Mutations in a nanobody directed at a DUF4286 family protein

The target was a DUF4286 family protein from Saprolegniaceae.

Target sequence: MAVVYEVVVTCEPAVADRLAEYMTERHLPQILATGCFAFIEFEQSTLHSYRTRYLADSQLDLDRYFAEHTATLRDDFAKHFPSGITSVERVNWNVLRTYRREVESASST

Starting nanobody, numbered sequentially along the chain: QVQLVETGGGLVQPGGSLRLSCTASGFTFSNYFMRWVRQAPGKGLEWLSGINLSGSSATYADSVKGRFTISRDNAKNTLYLQMNSLQPDDTAVYFCAAWLGLLPKPGTRVKDKDYWGQGTQVTVSS

In silico complex, binder last:
């Protein structure tokens, strides 16, 4: 069963642009390179609040990420943001269903 | 009540060594990633080192790699930093800090508290 690991980071205004750049150009590519996640979606809901959704194909993949990679990747984050992060919230979701708009194959009929 | 208390700072000559300790209470120490951070006079915070839950793996900033060693004793709720070959530019207040390292259980929302000690002064001077 697929799972979504959700992380919401809130930061001080002074670091927001640098945080978004760090996430997009360094941190999330490194996390994707672990092979634990099928895709990663990075979102902003308000100024200075950022959500990342990590889709793992199974709970086992997410467990492997935590066992093998989280410590190093959080240390990298702490190195680049020793201050300026005001909160981090984490939630796990089981994926019950996925709905996609079908691509019509009219030419195949 | 969560507390992190650093000890072991002091005055040391260049080339000398110190061992810092950080004693934790009020939370399950073995569930937390631990790290050391310092602040030199008039400077921002600098991350130095981090360690995983068991203490089996650690990372270091380039500025301290090979000279500093992080370790933890989960039975004593204590984090350590062995600092060797100290130089004047290592003069700073040294802090330990903690982040929860466990995966949230399904159906729970976990807010990570970033716990910090009060710091201990290290002065490297002739």
């Amino acid at each position: 069963m697929a799972v979504v690991y959700e992380v919401v980071v809130t930061c001080e205004p002074a670091v927001a642009d640098r945080l978004a750049e760090y996430m997009t150009e360094r941190h999330l590519p490194q996390i994707l390179a672990t092979g634990c996640f099928a895709f990663i979606e990075f979102e902003q809901s308000t100024l200075h609040s950022y959500r990342t959704r990590y889709l793992a194909d199974s709970q086992l993949d997410l467990d492997r990420y935590f066992a093998e990679h989280t410590a190093t990747l959080r240390d990298d984050f702490a190195k680049h943001f020793p201050s300026g992060i005001t909160s981090v919230e984490r939630v796990n979701w089981n994926v019950l269903r996925t709905y996609r708009r079908e691509v019509e194959s009219a030419s195949s009929t | 009540q969560v507390q992190l208390v650093e000890t072991g700072g002091g005055l040391v000559q260049p080339g000398g060594s110190l061992r810092l300790s950080c004693t934790a209470s009020g939370f399950t120490f073995s569930n937390y990633f631990m790290r050391w951070v310092r602040q030199a006079p008039g400077k921002g915070l600098e991350w130095l080192s981090g360690i995983n839950l068991s203490g089996s793996s650690a990372t270091y900033a380039d500025s301290v790699k090979g000279r500093f060693t992080i370790s933890r004793d989960n039975a004593k709720n204590t984090l350590y930093l062995q600092m060797n070959s100290l130089q004047p530019d290592d003069t700073a207040v040294y802090f330990c800090a903690a982040w929860l390292g466990l995966l949230p259980k399904p159906g729970t929302r976990v807010k990570d508290k970033d716990y910090w000690g009060q710091g201990t002064q290290v002065t490297v001077s002739s």

Every structure and every effect on binding described here was predicted by a model, and none was measured.

Round 1 combined G50E and T59S in CDR2 with R109N and D112N in CDR3, and was predicted to be strongly deleterious. In the parent sequence, binder Gly50 lay near target Asp75, to which Thr59 hydrogen-bonded, while Arg109 and Asp112 formed salt bridges with target Glu89 and Arg90, respectively. The variant could not be placed with confidence. Removing both charges and putting a carboxylate near Asp75 were plausible causes, but their effects could not be separated.

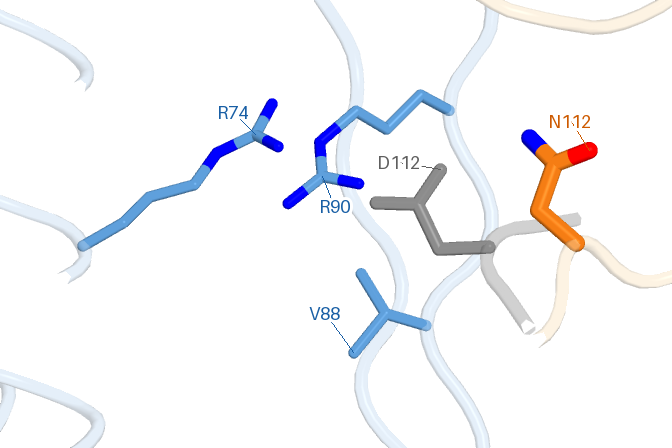
D112N laid onto the parent pose near target Arg74, Val88 and Arg90, with the old side chain gray, the new one orange and target residues blue. These views use one predicted model apiece and draw its polar contacts as dashes; the description keeps to bonds found in a majority of the models.

Round 2 introduced P106I in CDR3, and the modelled interface improved. Proline had only grazed target Asn92, whereas isoleucine packed against both Asn92 and Asn94. Its longer reach along this strand probably outweighed the loss of packing between binder Arg109 and target Val91. The mutation joined the parent sequence.

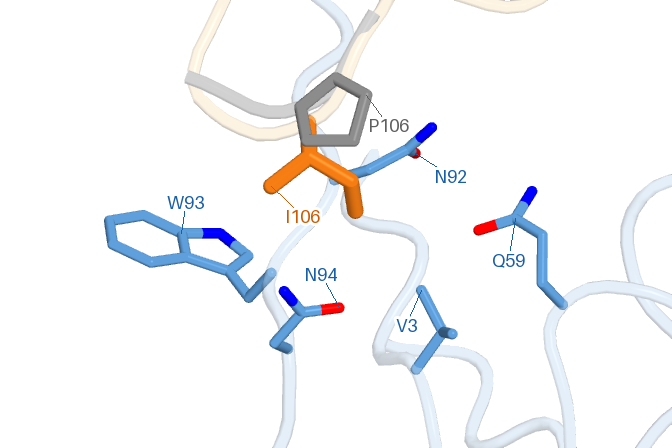
P106I with target Asn92, Trp93 and Asn94.

In round 3, T59Y in CDR2 made the nanobody much less likely to bind, by the model. Tyrosine packed against target Ala71 and Thr72 and hydrogen-bonded to the latter, but threonine's hydrogen bond to Asp75 was gone. The new contacts on the target helix seemed a poor exchange for that bond.

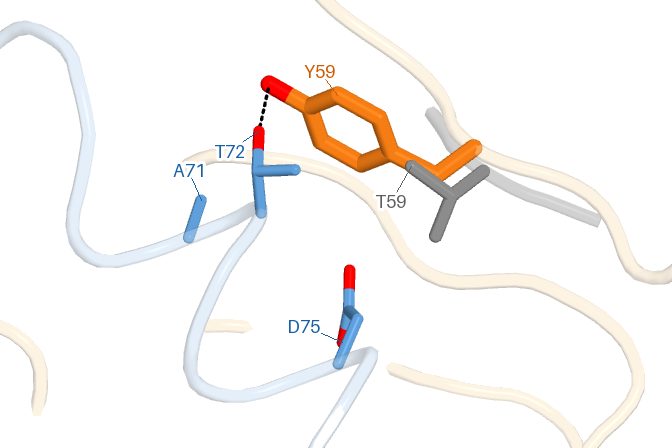
T59Y with target Ala71, Thr72 and Asp75.

Round 4 tested D112T in CDR3, which was predicted to be deleterious. The main-chain hydrogen bond to target Val88 survived, but packing against Val88 and Arg90 was lost, and the salt bridge to Arg90 became a simple hydrogen bond. A neutral hydroxyl apparently suited the target's guanidinium group less well than a carboxylate did.

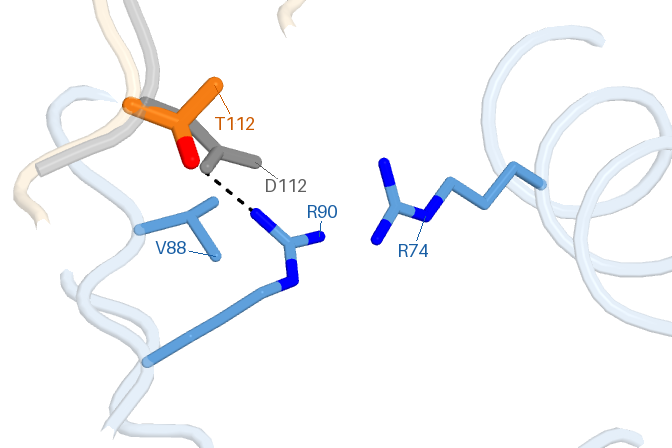
D112T with target Arg74, Val88 and Arg90.

The CDR3 mutation K105P, in round 5, was predicted to be beneficial. Neither lysine nor proline made more than marginal contact with target Asn92, but binder Arg109 regained its packing against target Val91 and acquired a salt bridge to target Glu6. Proline restricts the backbone and may have acted by shaping the loop. It was carried forward.

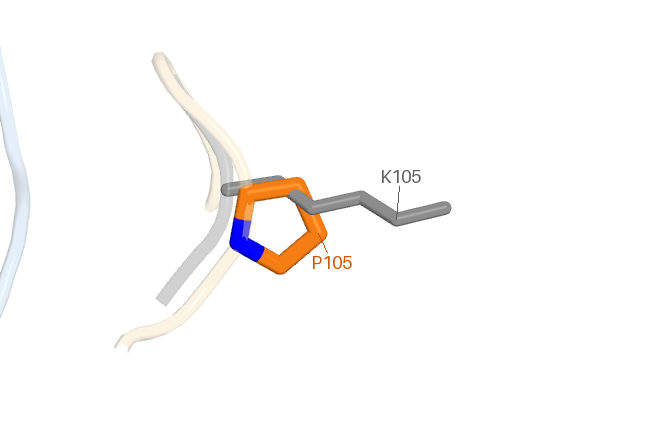
K105P, with no target residue close enough to be drawn.

Round 6 brought together F33L in CDR1, N52R in CDR2, and T108E and D112N in CDR3, and the modelled interface deteriorated sharply. Binder Leu33 kept phenylalanine's contacts with target Ala71 and Arg74 but lost Thr70. Binder Arg52 gained packing against Ala71, and Glu108 stayed peripheral. Asn112 retained only its main-chain bond to target Val88. Loss of the Arg90 salt bridge probably contributed, as in round 4, although no mutation was isolated.

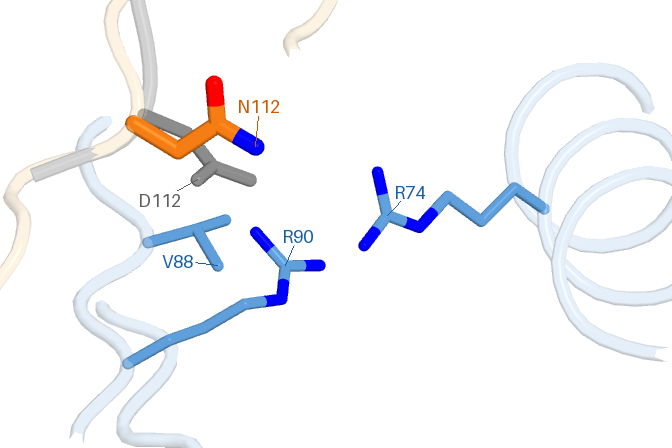
D112N with target Arg74, Val88 and Arg90.

Round 7 altered CDR3 with L102E, I106P, T108N and K111N, a set predicted to be highly deleterious. In the parent sequence, Ile106 had rested against target Asn92 and Asn94, and Lys111 against target Glu89, while binder Leu102 and Thr108 made only slight contacts. The model found no reliable arrangement for the variant. Reversing round 2 and removing a positive charge beside Glu89 could both have played a part.

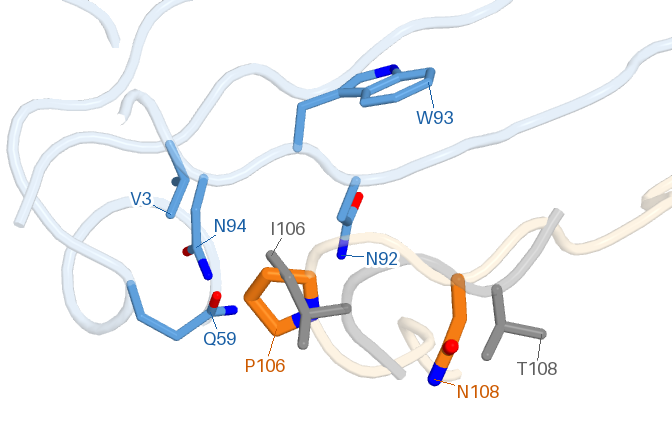
I106P and T108N with target Gln59, Asn92 and Asn94.

With I51F in CDR2, round 8 gave a nanobody far less likely to bind, by the model. Binder Ile51 had scarcely reached target Asp75, and the variant had no dependable pose, so contacts did not explain the result. The larger ring may have disturbed the nanobody's own packing.

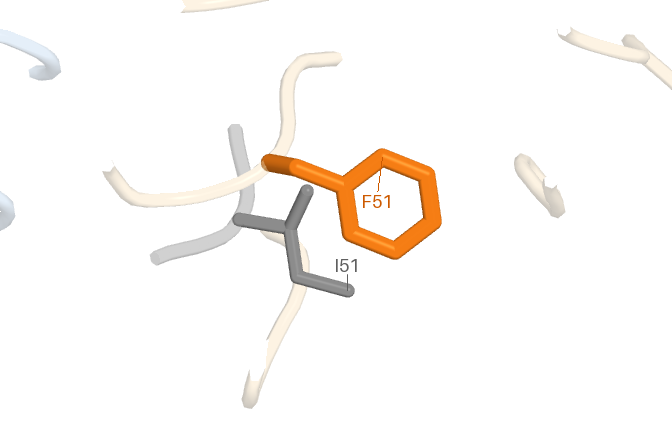
I51F, with no target residue near enough to be shown.

Round 9 made V110I in CDR3 and was predicted to be neutral. Both residues formed the same backbone-to-backbone hydrogen bond with target Arg90, an interaction that an extra side-chain carbon would not be expected to alter. The parent sequence kept valine.

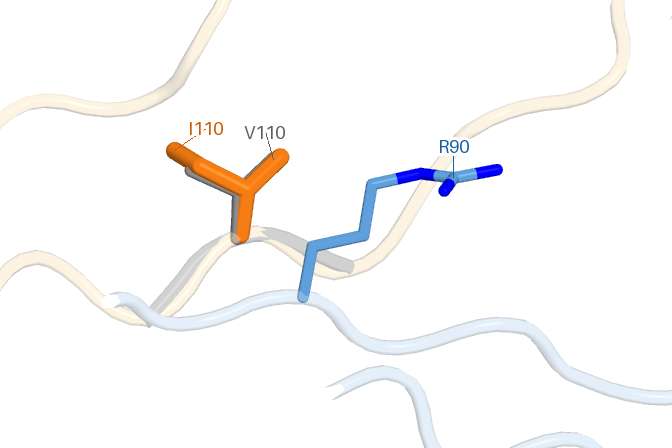
V110I with target Arg90.

In round 10, S57I in CDR2 left the modelled interface about as good as before. Serine had no persistent contact with the target, and isoleucine merely brushed target Thr72, suggesting a tolerant position at the rim. The mutation was not retained in this round.

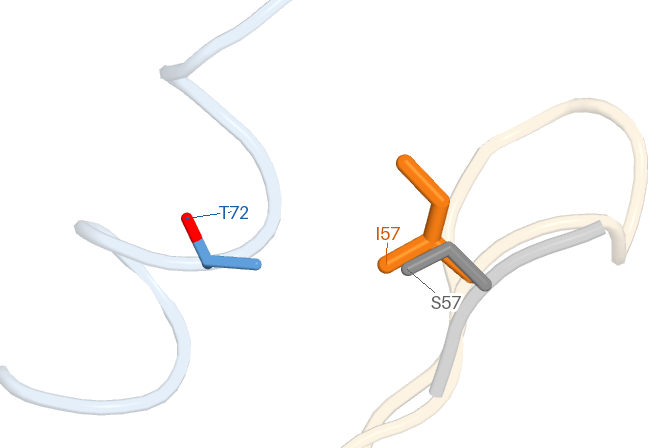
S57I with target Thr72.

Round 11 applied T59Y to the parent sequence that now contained Pro105, and the prediction was again strongly deleterious. Tyrosine hydrogen-bonded to target Thr72 and this time packed against Thr72 and Asp75. Touching Asp75 apparently did not replace the hydrogen bond that the smaller threonine made to it.

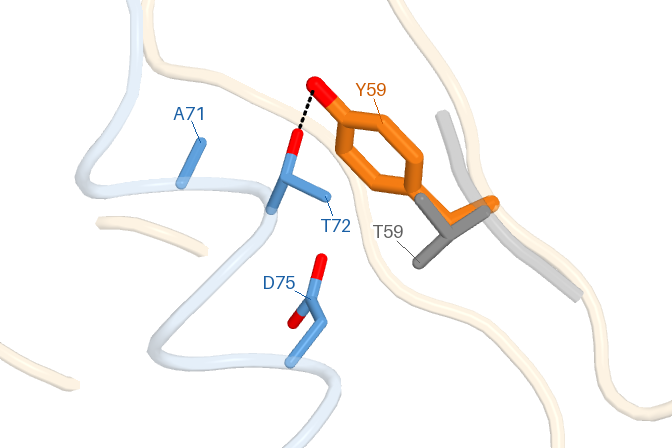
T59Y with target Ala71, Thr72 and Asp75.

Round 12 combined S57I in CDR2 with L100F, L103K and V110I in CDR3, making the nanobody more likely to bind, by the model. Binder Leu103 had packed against target Tyr5, Leu62 and Phe66. Lysine gave up Tyr5, kept the other two, and added a hydrogen bond to target Gln59 and a salt bridge to Asp63. Its methylene chain could thus cover the nonpolar part of the helix while its amine reached polar neighbours.

Binder Pro104 also gained packing against target Phe66. Phe100 and Ile110 preserved the backbone bonds to target Arg74 and Arg90, and Ile57 remained marginal. Since S57I and V110I had been neutral singly, L103K seemed the likeliest contributor, but it was not separated from L100F. All four mutations entered the parent sequence.

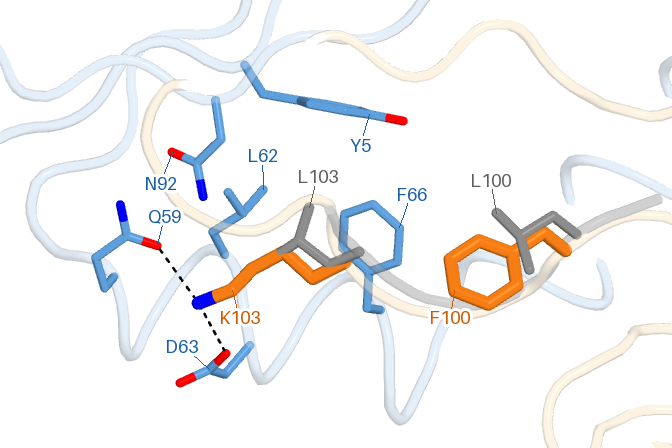
L103K and L100F with target Tyr5, Gln59, Leu62, Asp63 and Phe66.

Round 13 placed G101P, P104L, R109K and I110V in CDR3, and the modelled interface deteriorated severely. Binder Pro104 had nestled against target Tyr5, Phe66 and Arg90, with its backbone bonded to Asn92, and binder Arg109 had paired with target Glu89. No trustworthy complex emerged for the variant. Valine at 110 had been tolerated earlier, so replacing a flexible glycine, removing the proline or shortening the basic side chain were more probable causes.

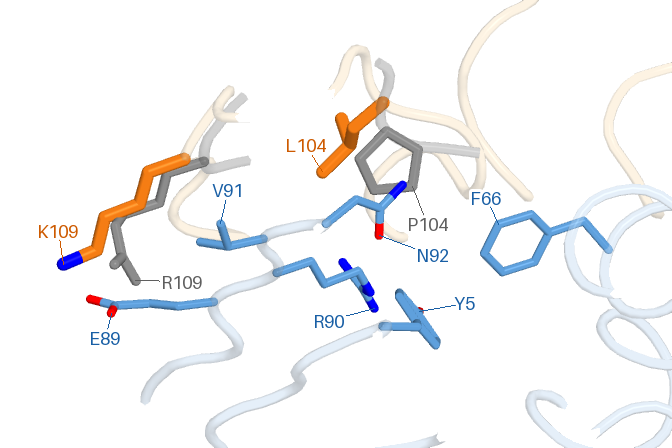
P104L and R109K with target Tyr5, Phe66, Glu89, Arg90 and Val91.

The single CDR3 mutation R109E, in round 14, was predicted to be strongly deleterious. Arginine had formed a salt bridge with target Glu89 and lain against Val91. With glutamate, the model could not settle on a binding mode, consistent with an attraction to Glu89 having become a repulsion.

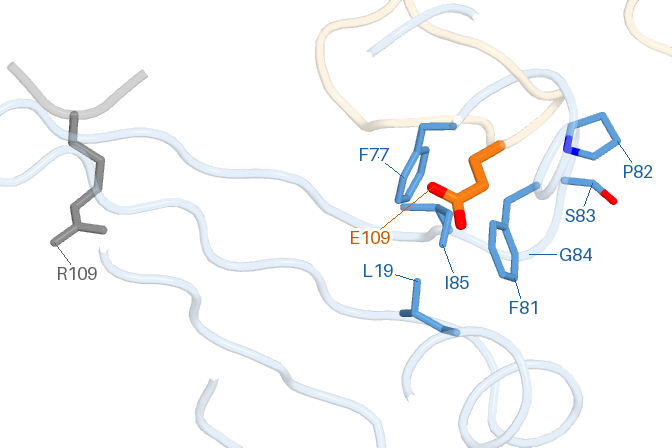
R109E laid onto the parent pose, with target Phe77, Phe81, Pro82 and Ser83.

Round 15 joined R35K in CDR1 to K103E, R109G and I110L in CDR3, and binding became far less likely, by the model. The variant's position on the target was uncertain. Binder Arg35 had hardly touched target Ala78, and Ile110 had bonded through its backbone, but Lys103 and Arg109 had supplied salt bridges to target Asp63 and Glu89. Reversing one charge and deleting the other offered a reasonable, though unisolated, explanation.

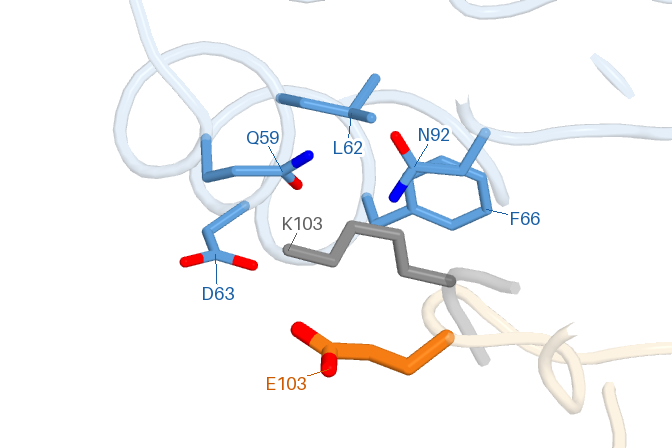
K103E laid onto the parent pose, with target Gln59, Leu62, Asp63 and Phe66.

In round 16, K103I in CDR3 caused the modelled interface to deteriorate. Isoleucine still packed against target Leu62 and Phe66 but lost the hydrogen bond to Gln59 and the salt bridge to Asp63. This supported the inference that lysine's amine added something that nonpolar packing alone did not.

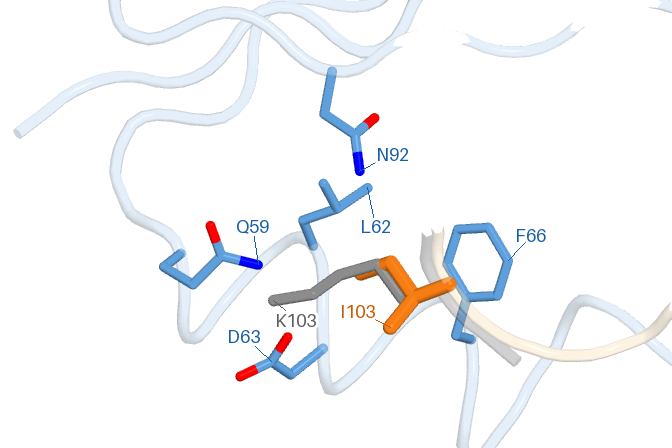
K103I with target Gln59, Leu62, Asp63 and Phe66.

Round 17 tested W99I in CDR3, which was predicted to be deleterious. Tryptophan had lain against target Arg74 and Ala78, whereas isoleucine only skimmed Arg74. Binder Arg35 gained a hydrogen bond to the Arg74 backbone, a salt bridge to target Asp75 and packing against Ala78, yet these apparently did not make up for the broad indole surface.

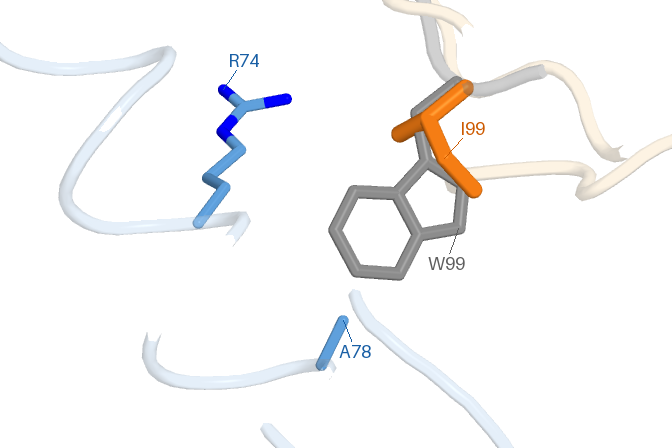
W99I with target Arg74 and Ala78.

The best design was the parent sequence established in round 12, carrying S57I, L100F, L103K, K105P, P106I and V110I. By the model, it was far more likely to bind than the starting nanobody, and its interface was predicted with confidence.

Final sequence: QVQLVETGGGLVQPGGSLRLSCTASGFTFSNYFMRWVRQAPGKGLEWLSGINLSGSIATYADSVKGRFTISRDNAKNTLYLQMNSLQPDDTAVYFCAAWFGLKPPIGTRIKDKDYWGQGTQVTVSS

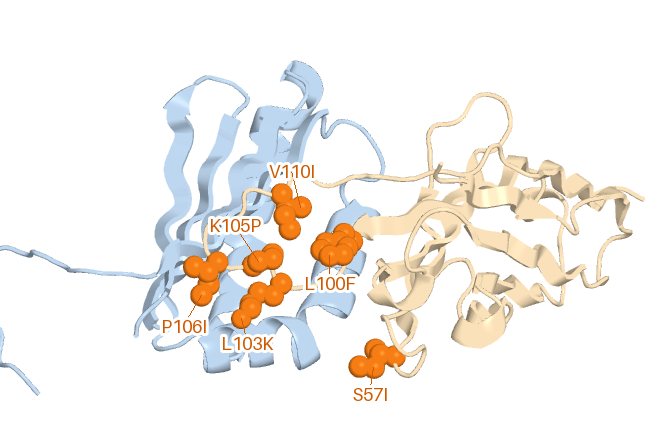
The whole final complex, with the target pale blue, the binder pale orange and side chains that differ from the start as orange spheres.

Along the target's strands, the predictions favored a CDR3 whose backbone at 107, 110 and 112 paired with target Asn92, Arg90 and Val88. They also favored complementary charges there, with binder Arg109 facing target Glu89 and binder Asp112 facing target Arg90. Within the loop, proline was preferred at 105 and isoleucine at 106, Pro104 supplied packing, and either valine or isoleucine served at 110.

Against the target's helices, the predictions favored lysine at binder position 103, a large aromatic side chain at 99 and the small, hydrogen-bonding threonine at 59. Binder Phe33 and the framework residues Leu45 and Trp47 added packing but were never tested singly. The changes to avoid, by the model, were loss or reversal of charge at 103, 109 or 112, a smaller aliphatic residue at 99, and bulky aromatic rings at 51 or 59.